The target was an mRNA interferase from Gammaproteobacteria: MVNQFDVVLIDLNPTVGAEINKTRPCVVISPDDINQHLRTVIIAPLTSTPRGWPFRPVVQGSKVKSEVAIDQMRAVDKNRIIKKLGQLTAIESNLVASVVKEFFE

The starting design was a helical minibinder of 72 residues: MSVKEMKREAYIRLFAQGGTEELFPLILYIMKDSSKESKERVKNNLVDVFEALGDDENKDIIKSKLEKMIAQ

Here is the predicted structure of the unmutated complex.
């Protein structure tokens, strides 16, 4: 079972355009109520190269200081989840949730 | 490039790949407690995005869902 704000290793291949591709740690963005009813989840990839762009909060929930690339969110089939790596802390989860809200508003 | 323009380009990329079955419920979940003004702004932004994509079906779907939410 996959929960919101889990850190998961995801097979992102194949990708389109300038999106991050290959197997990468990602944060589950979609809430549990949505995740329970669909074969897919919304994820945002983690990147270790900080660029300070909008919508990229910094977390350490993946054991390495990383940006959550909210601007690169995508829906992926749950079958692309290779394994769970951990969870964001409550503080990190609240930060990511607020940035996701800002992204859409 | 402004933040507004960066958001619009990110939306276009995001919705060009599909995923509206997941993204529309996520957006509605996020917006349910927002102000009426924020809901209107999000509706107008998404209508613009789906117009740019030529996707009238999804445009009409999200417009209708947000109008219903605004009317509450």
């Amino acid at each position: 079972m996959v929960n919101q704000f889990d850190v998961v290793l995801i097979d992102l291949n194949p990708t389109v355009g300038a999106e991050i591709n290959k197997t990468r740690p990602c944060v589950v963005i979609s809430p549990d109520d949505i995740n329970q009813h669909l074969r897919t989840v919304i994820i945002a990839p983690l990147t270790s190269t900080p660029r300070g762009w909008p919508f990229r909060p910094v977390v350490q929930g993946s054991k390495v200081k990383s940006e959550v690339a909210i601007d690169q969110m995508r829906a992926v089939d749950k079958n692309r989840i290779i394994k769970k790596l951990g969870q964001l802390t409550a503080i990190e989860s609240n930060l990511v949730a607020s940035v996701v809200k800002e992204f859409f508003e | 490039m402004s933040v507004k323009e960066m958001k619009r380009e990110a939306y276009i990329r995001l919705f060009a790949q599909g995923g509206t079955e997941e993204l529309f419920p996520l957006i509605l979940y996020i917006m349910k407690d927002s102000s009426k003004e924020s809901k209107e702004r999000v509706k107008n932004n998404l209508v613009d995005v789906f117009e740019a994509l030529g996707d009238d079906e999804n445009k009409d779907i999200i417009k209708s869902k947000l109008e219903k939410m605004i009317a509450q």

The site combined the target's C-terminal end, where F103 and F104 preceded the acidic E105, with a largely nonpolar patch around P31, I34 and I42. Binder helix 1 lay along target P54, F55, M73, F103 and F104. Helix 2 covered the patch and extended to target F104 and E105, and helix 3 also met E105.

All structures and binding outcomes here were predicted by computation, and none came from an assay. Each step edited the reference, meaning the best design up to that point, and was compared with it.

## Step 1: L14M and L26F

Together, L14M and L26F scored above the starting design and became the reference. On helix 1, M14 kept leucine's contacts with target M73 and F104 and added F103. On helix 2, L26 had reached only target I42, whereas the larger F26 also met I29, S30, P31, I34, V100 and F104. Fuller nonpolar packing probably helped, although this step could not divide the credit.

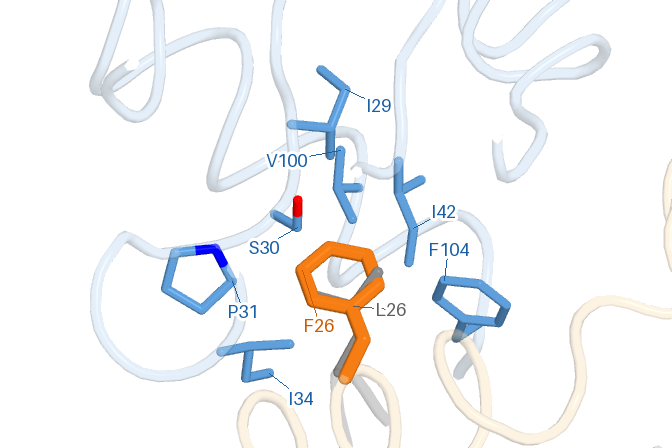
L26F is shown with target I29, S30, P31, I34, I42, V100 and F104, with the old side chain gray, the new one orange and target residues blue. These views use one predicted model apiece and draw its polar contacts as dashes; a bond that most other predictions lack is treated as absent in the text.

## Step 2: R13P

R13P, in helix 1, was predicted to be helpful and was kept. Arginine had only grazed target E19 and D71, and proline made no lasting contact. Elsewhere, binder V3 lost target P54 and binder F26 lost target F104. These changes did not explain the gain, especially as proline usually strains a helix.

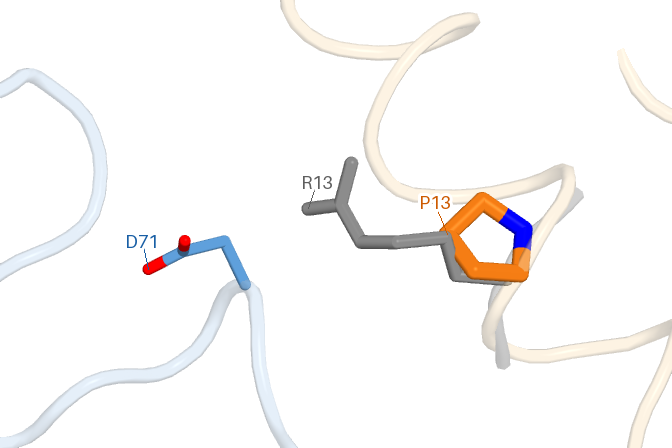
R13P is shown with target D71.

## Step 3: I27G

The helix 2 edit I27G scored far below the reference. Isoleucine had rested against target F104, and glycine left no side chain to do so. Binder F26 regained F104, but that evidently did not compensate. The likely costs were lost nonpolar packing and a less stable helix, since glycine makes the backbone more flexible.

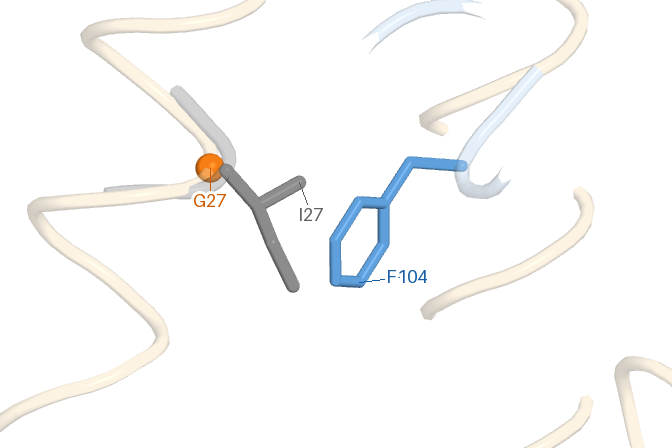
I27G is shown with target F104.

## Step 4: M14L

M14L, which restored the original helix 1 residue, was predicted to be harmful, so methionine stayed. In the reference, M14 touched target D71, M73 and F103, while leucine touched M73 and F104. This reversal isolated part of step 1 and supported methionine in its own right, perhaps because its flexible, unbranched chain reached F103 more easily.

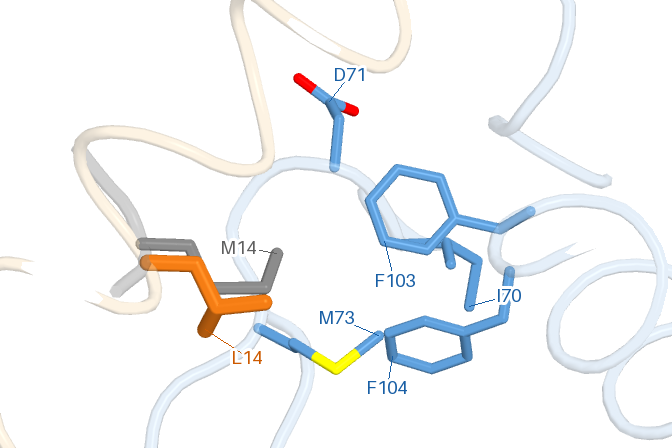
M14L is shown among target I70, D71, M73, F103 and F104.

## Step 5: S38R

S38R, in helix 3, scored about level with the reference and was not adopted. Serine had hydrogen-bonded to target E105. Arginine formed a salt bridge there and leaned on target K101, while binder R41 also paired with E105. However, binder M31 lost E105, and binder Y11 lost its hydrogen bond to the target F104 backbone. Gains and losses may have cancelled, and salt bridges exposed to water often add little.

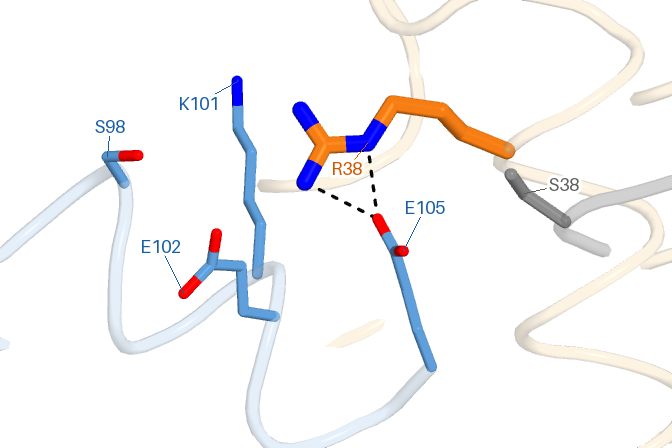
S38R is shown with target S98, K101, E102 and E105.

## Step 6: S38Y

With S38Y, the design scored below the reference. Tyrosine lay against target K101 and E105, trading serine's hydrogen bond to E105 for one to the K101 backbone. Binder M31 again lost E105, and this time binder Y11 lost its packing on target F104 as well as the hydrogen bond. The bulky ring may have disturbed neighboring contacts more than flexible arginine had.

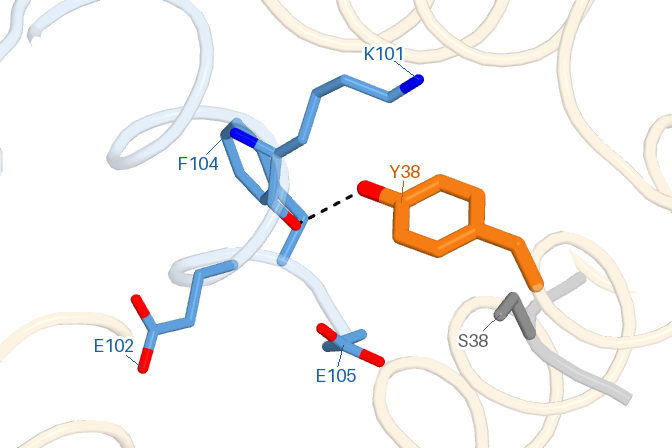
S38Y is shown with target K101, E102, F104 and E105.

## Step 7: V42F

V42F, also in helix 3, was predicted to be harmful. Valine had touched target E105, while phenylalanine met F104 instead. Binder M31 and S38 both lost their packing against E105, and binder Y11 lost its bond to the F104 backbone. The new aromatic contact seemed to come at the expense of the fit around the target's terminus.

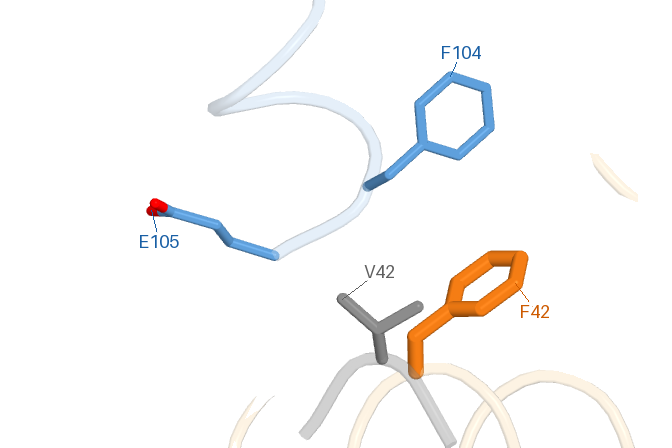
V42F is shown with target F104 and E105.

## Step 8: Q17I and N45W

The pair Q17I and N45W scored far below the reference. On helix 1, isoleucine turned a faint contact with target R74 into a steady one. On helix 3, N45 had brushed target F104 and E105, and tryptophan brushed only E105. Binder M31 shifted from E105 to F104, and binder Y11 lost its F104 hydrogen bond. Crowding by tryptophan was plausible, but neither edit was tested alone.

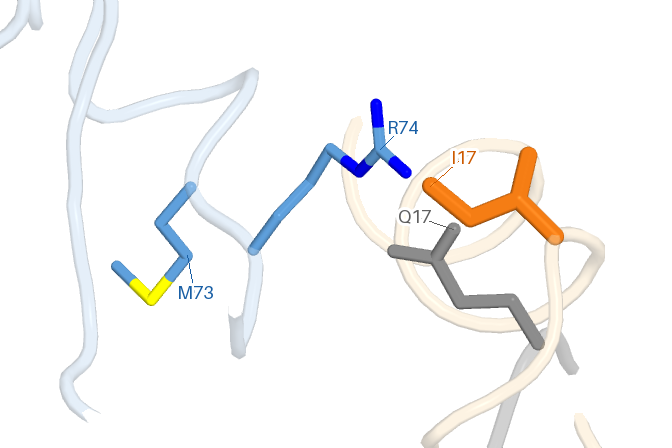
Q17I is shown with target M73 and R74.

## Step 9: F26W, I27M and S34Y

Combining F26W, I27M and S34Y was predicted to be very harmful. On helix 2, W26 kept phenylalanine's partners and added target F104, while M27 retained F104. In the following loop, Y34 replaced a marginal serine contact with packing on target K101, F104 and E105 and hydrogen bonds to the K101 and E105 backbones. Meanwhile, binder M31 and V42 lost E105, and binder Y11 lost its F104 bond. The added bulk may have displaced better interactions, though no single edit could be blamed.

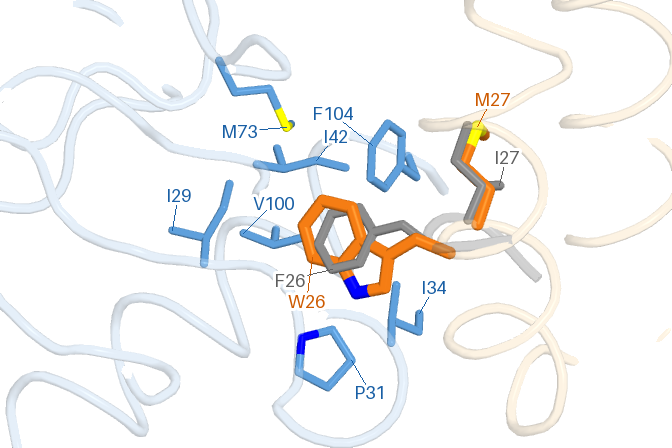
F26W and I27M are shown among target I29, P31, I34, I42, M73, V100 and F104.

## Step 10: F15L

F15L, in helix 1, left the design scoring far below the reference. Phenylalanine had only skimmed target F104, and leucine made no stable contact. On helix 2, binder E22, L23 and M31 lost their packing against target T40, I42 and E105, respectively. Such scattered losses suggested that the ring helped hold the binder's helices in position.

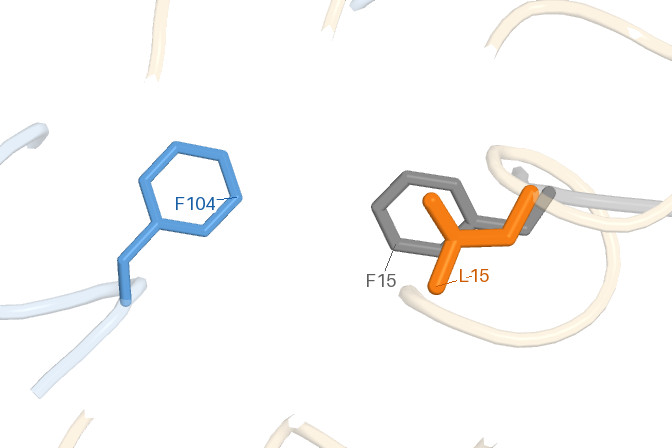
F15L is shown with target F104.

## Step 11: M31F

M31F, in helix 2, was predicted to be helpful and joined the reference. Methionine had touched only target E105, whereas phenylalanine spanned K101, F104 and E105. Binder M14 and F15 also gained packing on F104, and binder N45 bonded to its backbone, although binder I30 lost F104 and binder V42 lost E105. A ring here apparently suited both the aromatic F104 and the nonpolar stem of K101.

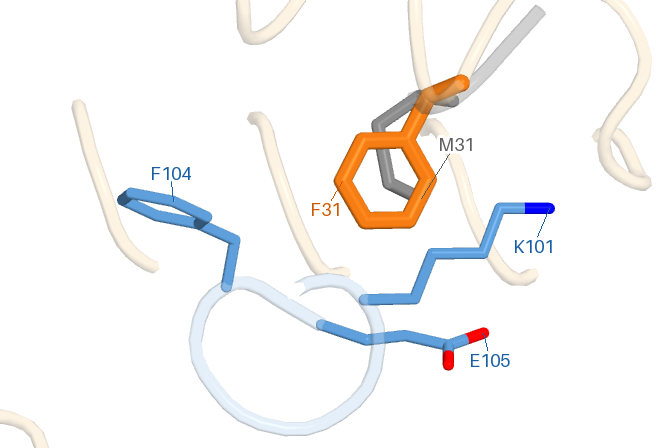
M31F is shown with target K101, F104 and E105.

## Step 12: K7I, A10H and L23A

K7I, A10H and L23A together scored far below the reference. On helix 1, I7 kept target F103 but lost lysine's contact with F55 and its hydrogen bonds to the E102 and E105 backbones. Binder H10 kept alanine's contacts with target D71 and F103, adding F55 and a bond to D71. On helix 2, shortening L23 removed its contact with target I42. The losses at binder positions 7 and 23 offered a likely explanation, but histidine could also have contributed.

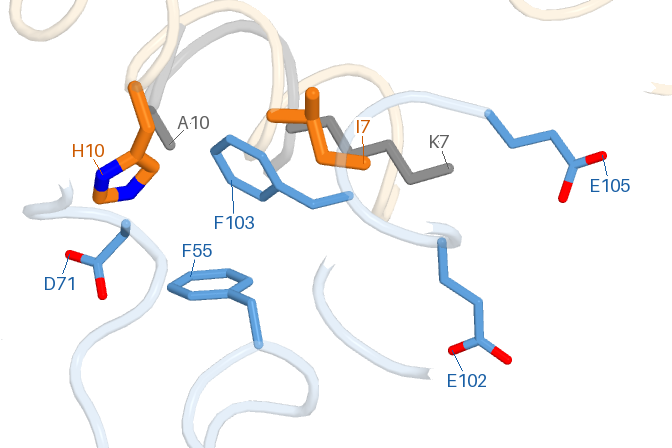
K7I and A10H are shown with target F55, D71, E102, F103 and E105.

## Step 13: Y11R, P13A and S64G

The combination of Y11R, P13A and S64G scored above the reference and replaced it. On helix 1, R11 preserved tyrosine's packing on target F103 and F104 and its bond to the F103 backbone, but not the bond to F104. Binder positions 13 and 64, the latter in helix 4, had no lasting target contact before or after. Binder V3, M6 and A10 picked up target P54, W53 and F55, respectively, while binder K7 lost its bond to target E105. Replacing proline may have relaxed helix 1, but the gain belonged to the edits as a group.

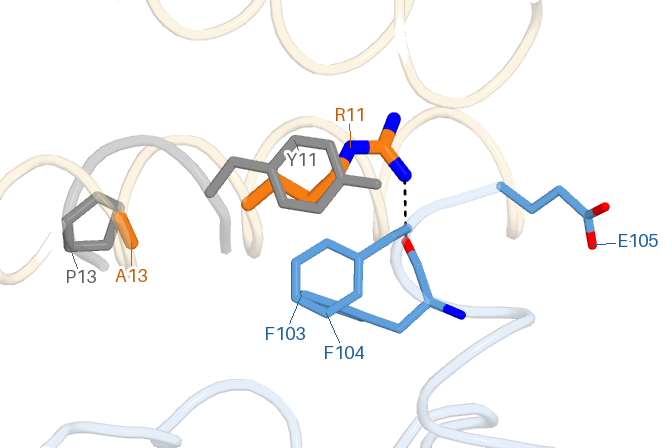
Y11R and P13A are shown with target F103, F104 and E105.

## Step 14: V42K

The helix 3 edit V42K was predicted to be harmful. Lysine kept valine's contact with target E105, formed a salt bridge to it and reached F104. However, binder I27 lost F104, and binder Y29 lost its packing and hydrogen bond with target D33. As with V42F, a larger side chain reaching toward F104 seemed to unsettle other contacts.

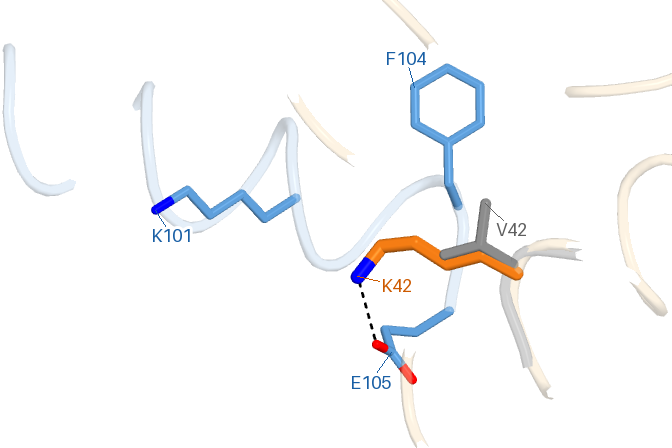
V42K is shown with target K101, F104 and E105.

## Step 15: R11Y and F26L

Restoring two starting residues with R11Y and F26L gave a design that scored far below the reference. Y11 recovered its bond to the target F104 backbone. L26 kept target I42 but gave up I29, S30, P31, I34, M73 and V100. Binder F15 also lost F104, and binder Y29 lost its bond to target D33. Uncovering the nonpolar patch was a possible cause, but the two edits were not separated.

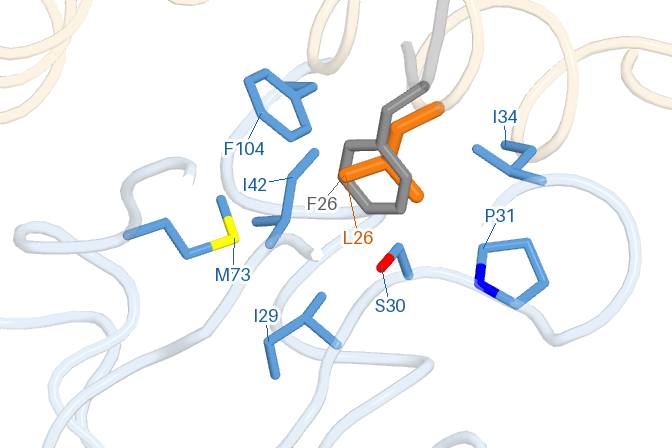
F26L is shown among target I29, S30, P31, I34, I42, M73 and F104.

## Step 16: V3T and P25E

V3T and P25E were predicted to be harmless but brought no gain, so the reference stood. On helix 1, threonine touched target P54 just as the similarly shaped valine had. On helix 2, proline had grazed target I34, and glutamate grazed I34 and L38. Both positions seemed peripheral enough to accept polar side chains.

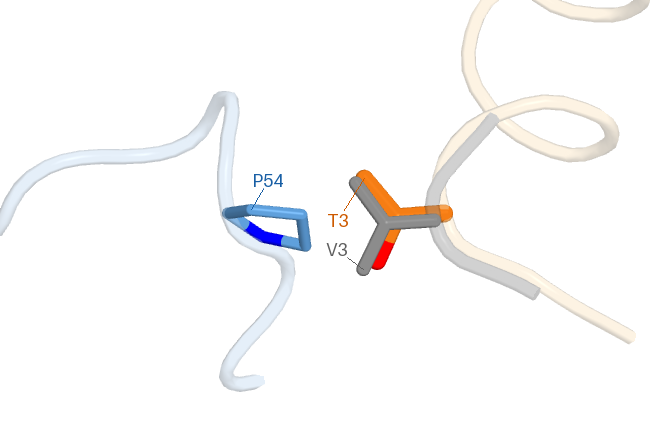
V3T is shown with target P54.

## Step 17: S38H

S38H scored about the same as the reference and was not kept. Serine's packing and hydrogen bond with target E105 gave way to a glancing contact, with no changes elsewhere. That bond from helix 3 therefore appeared dispensable.

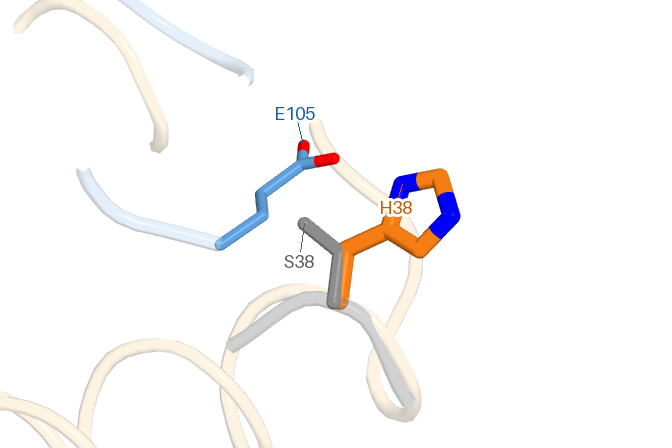
S38H is shown with target E105.

## Step 18: F26L, K39L and D60N

Taken together, F26L, K39L and D60N were predicted to be harmless, scoring about level with the reference, which stayed in place. L26 retained only target I42 and M73 from phenylalanine's broad footprint. Binder positions 39 and 60, in helices 3 and 4, stayed off the target, while binder E22 gained target I42 and binder I30 gained target K101. Either F26 mattered less than its contacts implied or the other edits compensated. The drop in step 15 thus could not be assigned to F26L alone.

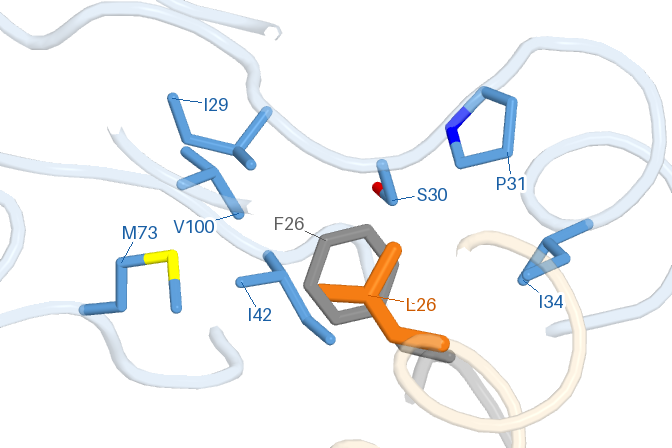
F26L is shown among target I29, S30, P31, I34, I42, M73 and V100.

## The resulting design

The best design overall came from step 13: MSVKEMKREARIAMFAQGGTEELFPFILYIFKDSSKESKERVKNNLVDVFEALGDDENKDIIKGKLEKMIAQ

It differed from the start by Y11R, R13A, L14M, L26F, M31F and S64G. It scored far above the starting design, and its interface was predicted with confidence.

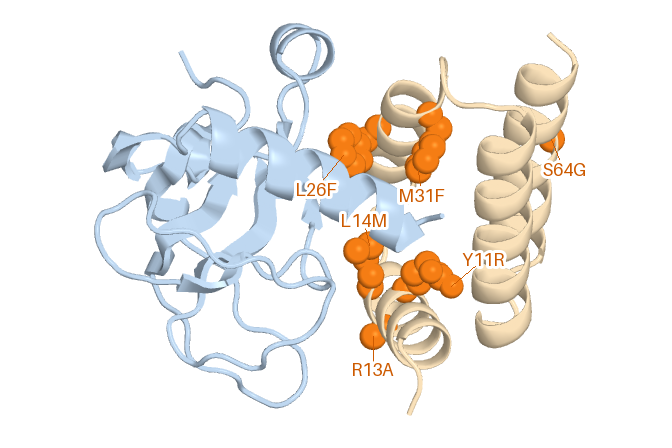
The whole final complex is shown with the target pale blue, the binder pale orange and the side chains that differ from the start as orange spheres.

## What the predictions favored

The predictions favored nonpolar packing around target F103 and F104. Single edits supported a flexible methionine at binder position 14, phenylalanines at 15 and 31, and isoleucine over glycine at 27. Binder L23 and F26 covered the patch around target I42, although both were changed only alongside other edits and the need for a ring at 26 remained uncertain.

Long side chains that could both pack and donate hydrogen bonds, binder K7 and R11, engaged the target's C-terminal backbone, again with support only from combined edits. Binder N45 also bonded to that backbone, and binder Y29 bonded to target D33. Near target E105, compact valine was preferred at binder position 42, while position 38 accepted serine, arginine or histidine.

The predictions argued against shrinking binder F15 or I27, enlarging V42, or placing tyrosine at 38. Extra salt bridges to target E105 brought no gain, and added bulk generally fared poorly when it displaced existing contacts around target F104 and E105.